# Design review: a minibinder for indole-3-glycerol-phosphate synthase

This site on indole-3-glycerol-phosphate synthase, from an unclassified Sulfurospirillum, is largely polar and rich in glutamate, with a few hydrophobic side chains scattered across it. Charged and polar groups are already well served by water, so a binder that covers them has to make up for the solvent it displaces.

Target sequence: MIILGHKFFEHEKLYTVSSFEQIKNTPTNSTLLLNFQETDILNFIKDLKENSISFALEVQSIKELIFANSFGAKFILIEEFLAIDAQKIANEYLFDSKILVKINSEEEIEKFALLGIDGVVFNEAIC

Starting minibinder, 87 residues: MSFEQILGRLSRAGSKLKIFNQAVKDGSGLSKEEILAAFDGLAESLEEVKRLAEENRSNMSEEQYDYIIRKADLYLAEAAEYKREAQ

All structures here are predicted, and each outcome reflects a computed assessment of the interface, with nothing measured.

At the start, binder helix 1 runs from target F81 and S61, past E58, E79 and K102, to N123 and C127. Helix 3 lies against target E79, E80 and F81. Each step mutates the parent, meaning the best design so far, and is compared with it.

Step 1. G8T+S11Y+Y67V reduces predicted binding. In the parent, binder S11 hydrogen-bonds to target E58, E79 and K102, and binder Y67 bonds to target E79 while lying along E79 to F81. The variant cannot be placed reliably. Crowding at position 11 and loss of the ring at 67 are both plausible causes.

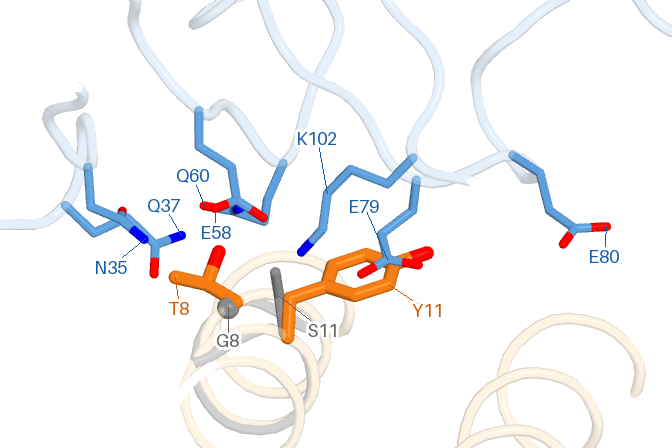
S11Y and G8T overlaid on the parent's pose near target Q37, E58, E79 and K102, with old side chains gray, new ones orange and target residues blue. Only one of the repeated predictions is pictured each time, with dashes for its possible hydrogen bonds; the text counts only contacts that most of the models share.

Step 2. I19A leaves predicted binding essentially unchanged, and the parent stays. Binder I19 rests against target C127, whereas alanine makes no lasting contact, so the larger side chain appears to contribute little.

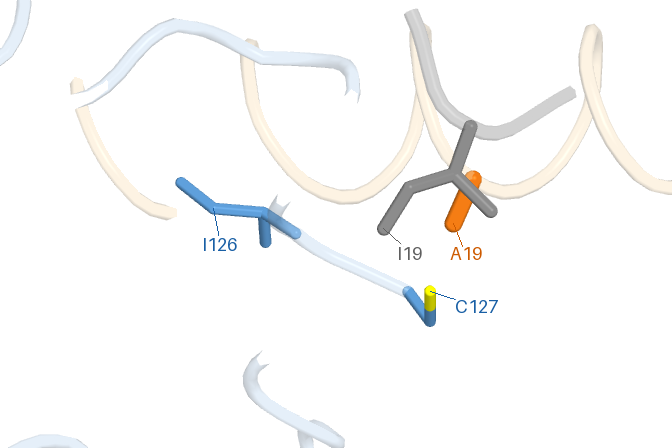
I19A beside target I126 and C127.

Step 3. L7R+Q64I+Y67I comes out behind in the prediction. The parent's L7 lies against target Q60 and E79, and its Q64 and Y67 both meet target F81. Isoleucine cannot reproduce the tyrosine's hydrogen bond to target E79, but the variant's placement is uncertain and no mutation can be singled out.

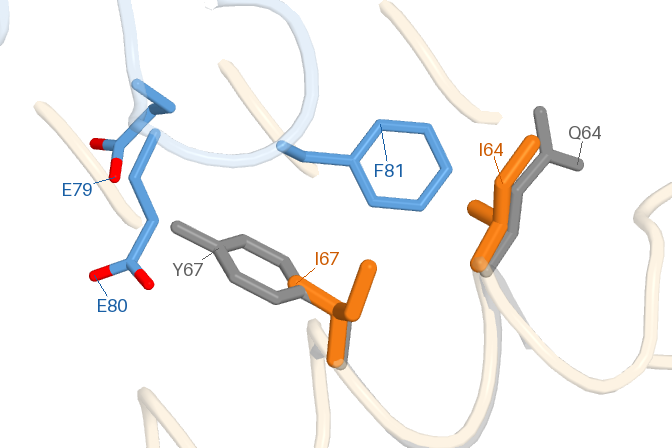
Y67I and Q64I overlaid on the parent's pose, with target E79, E80 and F81.

Step 4. With L7Y+E63D, the modelled interface deteriorates. No dependable pose emerges. Tyrosine may be too bulky for the leucine's place beside target Q60 and E79, or aspartate too short to reach target F81 as binder E63 does.

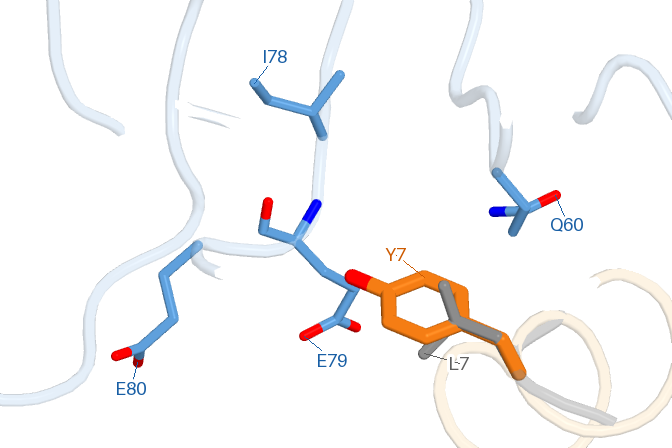
L7Y overlaid on the parent's pose, near target Q60, I78, E79 and E80.

Step 5. I19A+Q22N+E78Q improves predicted binding and becomes the parent. Binder Q22 and E78 have no stable target partners, but N22 hydrogen-bonds to the backbone of target N123 and I126, and binder Q78 bonds to target N104. Binder A19 now touches target C127. Since I19A alone is neutral, the new amides are the likelier source of the gain, though alanine may give the short asparagine room to approach.

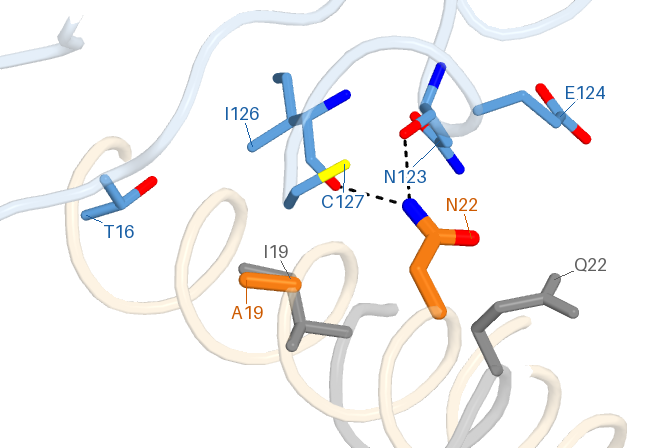
I19A and Q22N with target N123, E124, I126 and C127.

Step 6. S15V+Y67E+K71R falls far behind in the prediction. In the parent, S15 hydrogen-bonds to target E58 and K102, Y67 bonds to target E79 and the E80 backbone, and K71 forms a salt bridge with target E80. The variant has no trustworthy pose. Removing the serine hydroxyl and putting an acid beside glutamates could each be costly.

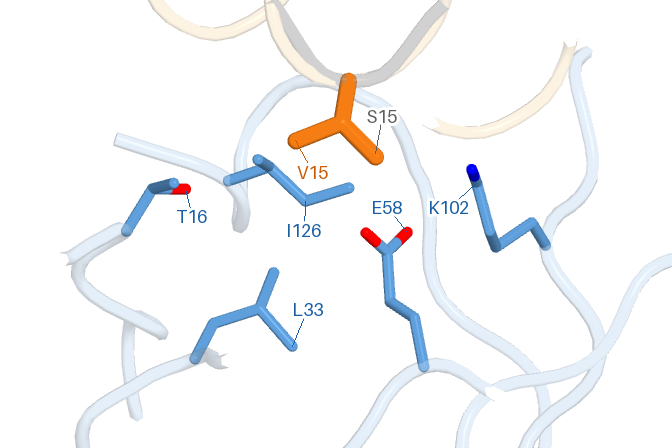
S15V overlaid on the parent's pose, among target L33, E58, K102 and I126.

Step 7. Predicted binding is reduced by S15E+A19V+Y75Q. The new contacts are uncertain, but a carboxylate replacing the hydroxyl next to target E58 suggests repulsion. Binder A19, against target C127, and binder Y75, which only grazes the target, may also play a part.

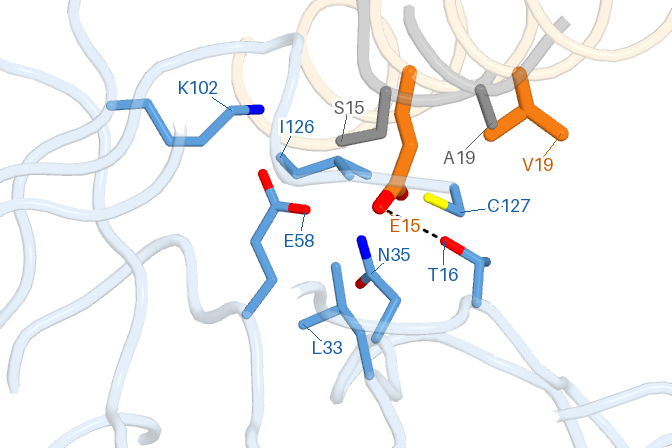
S15E and A19V near target E58, K102, I126 and C127.

Step 8. K71S sharply reduces predicted binding. Serine is too short to replace the lysine and has no charge to pair with target E80, and the binder loses its well-defined placement. As the only mutation, it shows that this parent depends on K71, probably through that salt bridge.

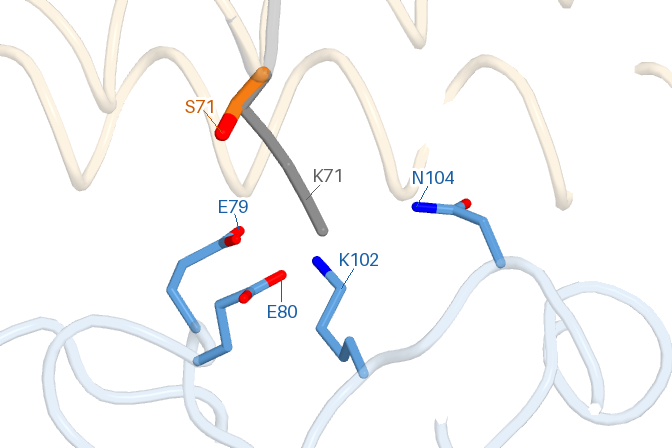
K71S overlaid on the parent's pose, with target E79, E80, K102 and N104.

Step 9. The modelled interface deteriorates badly with G8R+K71R. In the parent, G8 just brushes target N35, Q37 and Q60, while K71 pairs with target E80. Arginine keeps the charge at 71 but alters its reach and shape, and it adds much bulk at 8. Without a reliable pose, either could be responsible.

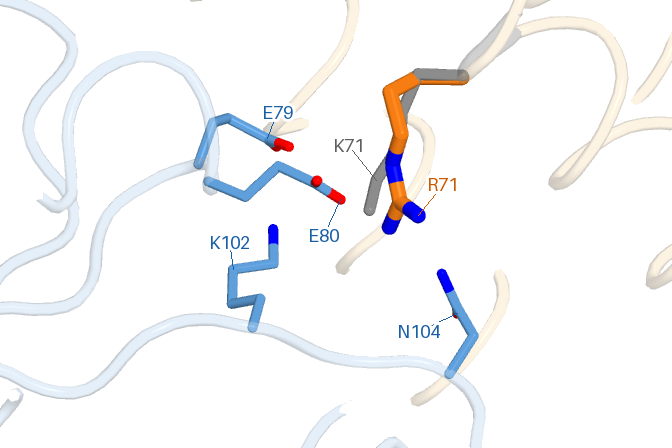
K71R overlaid on the parent's pose, near target E79, E80 and N104.

Step 10. S15T greatly improves predicted binding and is carried forward. Threonine keeps the serine's hydrogen bonds to target E58 and K102 and also packs against E58. The added methyl group probably fills space while leaving the hydroxyl to serve both charged partners.

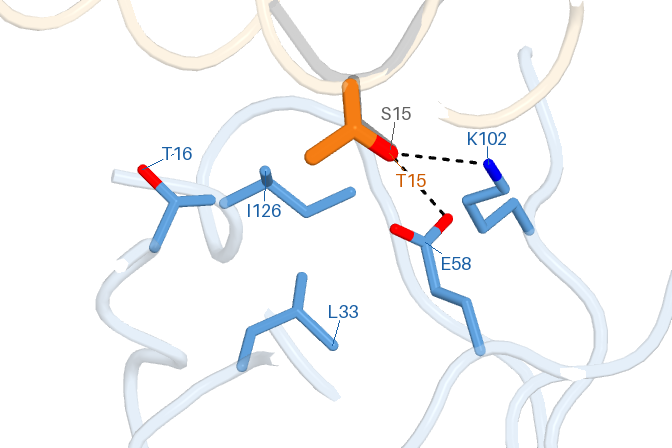
S15T among target T16, L33, E58, K102 and I126.

Step 11. Q5H+A19P comes out far behind in the prediction. Binder position 5 is marginal to the interface either way, but proline only skims target I126 and C127, where alanine sits snugly. Binder K18 and N22 lose their hydrogen bonds to target N123. Proline lacks a backbone NH and may distort this part of helix 1.

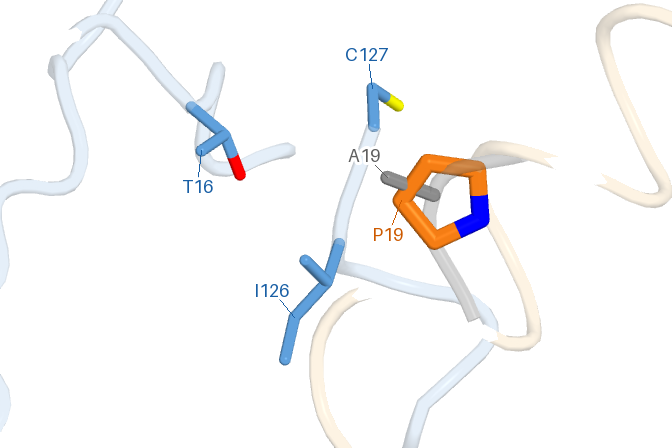
A19P beside target T16, I126 and C127.

Step 12. With E4L, predicted binding is reduced. Binder E4 has a backbone hydrogen bond with target Q37 and rests on target S61, while leucine makes only glancing contact with target Q60 and S61. Binder T15 also loses its packing against target E58, which suggests a shift that extends along the helix.

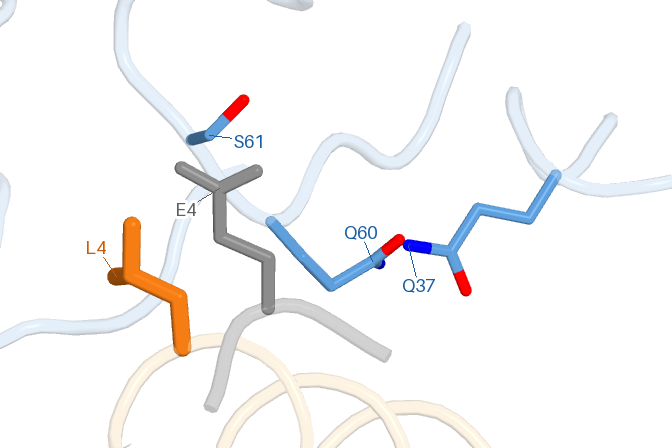
E4L near target Q37, Q60 and S61.

Step 13. Q64M+Q78N makes the modelled interface deteriorate markedly. The parent's Q64 lies on target F81, and its Q78 hydrogen-bonds to target N104. A shorter amide might miss that partner, but the variant has no settled pose to separate this from an effect of the methionine.

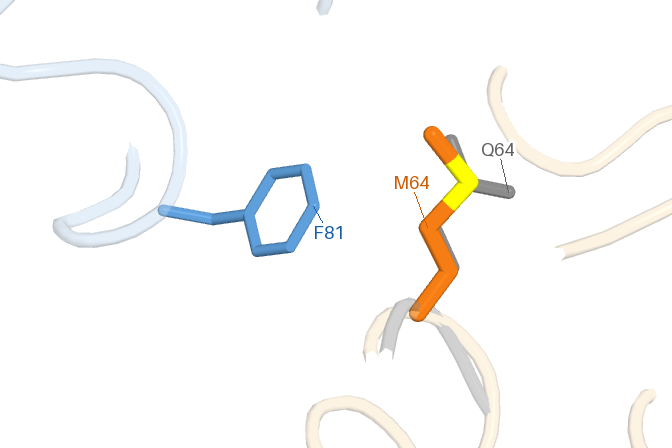
Q64M overlaid on the parent's pose, beside target F81.

Step 14. Predicted binding is much reduced by R12N+E63I. Binder R12 lies against target N35 in the parent, and asparagine gives up both its length and its positive charge near an acidic surface. The variant cannot be positioned with confidence, so the contacts leave the cause open.

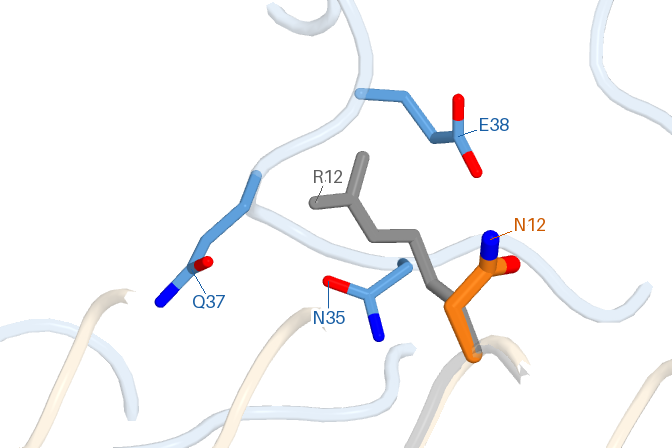
R12N overlaid on the parent's pose, with target N35, Q37 and E38.

Step 15. G8R+K18L comes out ahead in the prediction and becomes the parent. Where glycine hardly reaches the target, R8 lies along target Q37 and Q60, hydrogen-bonds to Q60 and forms a salt bridge with E64. Binder L18 keeps the lysine's packing against target N123 and I126, giving up a hydrogen bond to N123 but removing a positive charge close to target K102. Either mutation could supply the gain. That R8 is accommodated here points to K71R as the likelier problem in step 9.

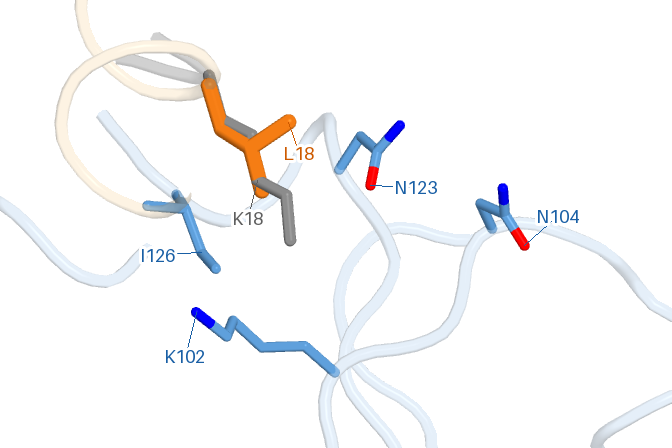
K18L among target K102, N104, N123 and I126.

Step 16. R12K makes no appreciable difference to predicted binding and is not kept. Lysine lies against target N35 just as arginine does, so either long, basic side chain seems to serve.

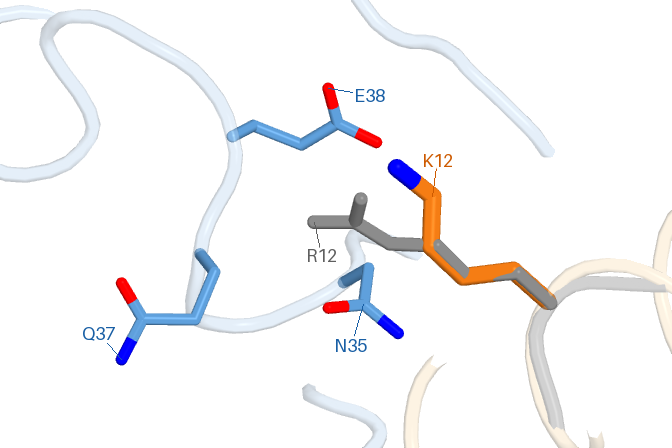
R12K near target N35, Q37 and E38.

Step 17. L7A+R12K+L18K strongly reduces predicted binding. Alanine gives up most of the leucine's contact with target Q60 and E79. Binder K18 regains its hydrogen bond to target N123, and binder K12 finds a salt bridge with target E38, but these do not compensate. As R12K alone is neutral, the lost packing at 7, the restored charge at 18, or both probably account for the drop.

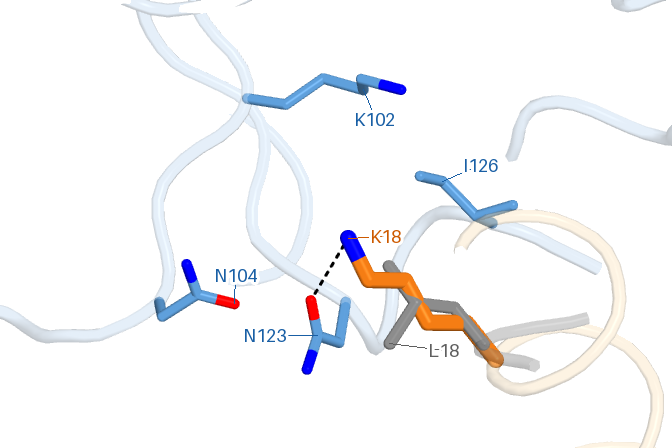
L18K with target K102, N104, N123 and I126.

Step 18. Y82F comes out about level in the prediction, and the parent is retained. Binder Y82 hydrogen-bonds to target N123, which phenylalanine only brushes. That bond appears dispensable.

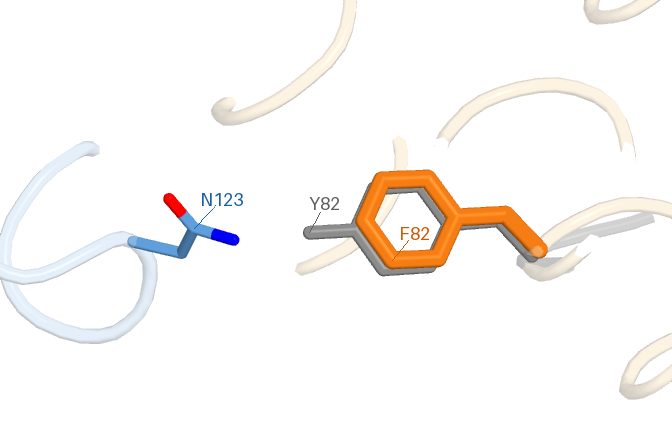
Y82F beside target N123.

Step 19. With R8G+A19I+N22Q, the modelled interface deteriorates severely. Glycine forfeits the arginine's bonds to target Q60 and E64. Binder I19 meets target T16 and C127 in place of I126 and C127, and binder Q22 loses the asparagine's hold on the target backbone. Losses at both ends of helix 1 probably contribute, though their shares are unknown.

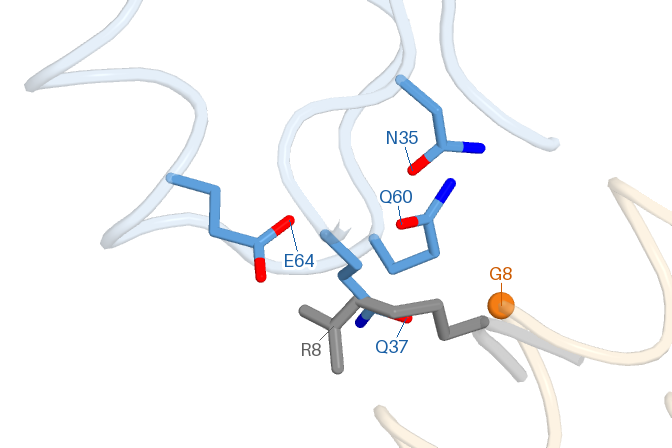
R8G near target N35, Q37, Q60 and E64.

The best design overall is the parent from step 15, which carries G8R+S15T+K18L+I19A+Q22N+E78Q. Its predicted binding is far better than that of the starting design, and its interface is modelled with confidence.

Final sequence: MSFEQILRRLSRAGTKLLAFNNAVKDGSGLSKEEILAAFDGLAESLEEVKRLAEENRSNMSEEQYDYIIRKADLYLAQAAEYKREAQ

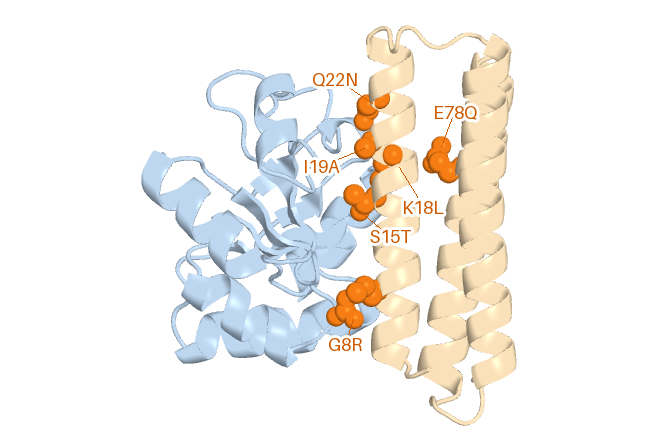
The whole final complex, with the target pale blue, the binder pale orange and side chains that differ from the start shown as orange spheres.

At the centre of this site, the predictions favor small hydroxyl side chains. Binder T15 bridges target E58 and K102, and its advantage over serine is the only gain traced to a single mutation. Binder S11 hydrogen-bonds to target E79 nearby. Toward the start of helix 1, the favored residues are glutamate at 4 against target S61, leucine at 7 against target Q60 and E79, arginine at 8 reaching target E64, and arginine or lysine at 12. At the other end, the favored combination is leucine at 18 and alanine at 19 against target I126, with asparagine at 22 bonding to the target backbone.

On helix 3, the predictions favor keeping Q64 on target F81, Y67 along target E79 to F81, and glutamine at 78, which bonds to target N104 when introduced and to N123 in the final model. A positive charge near target E80 also seems important. Binder K71 supplies it when tested and is worth keeping, although binder R70 makes that salt bridge in the final model.

The clearest changes to avoid are K71S and E4L, each of which reduces predicted binding alone. Proline at 19, a bulky residue at 11, acids at 15 or 67, and replacements for L7 or Y67 are also disfavored, as is arginine at 71, though these are seen only alongside other mutations.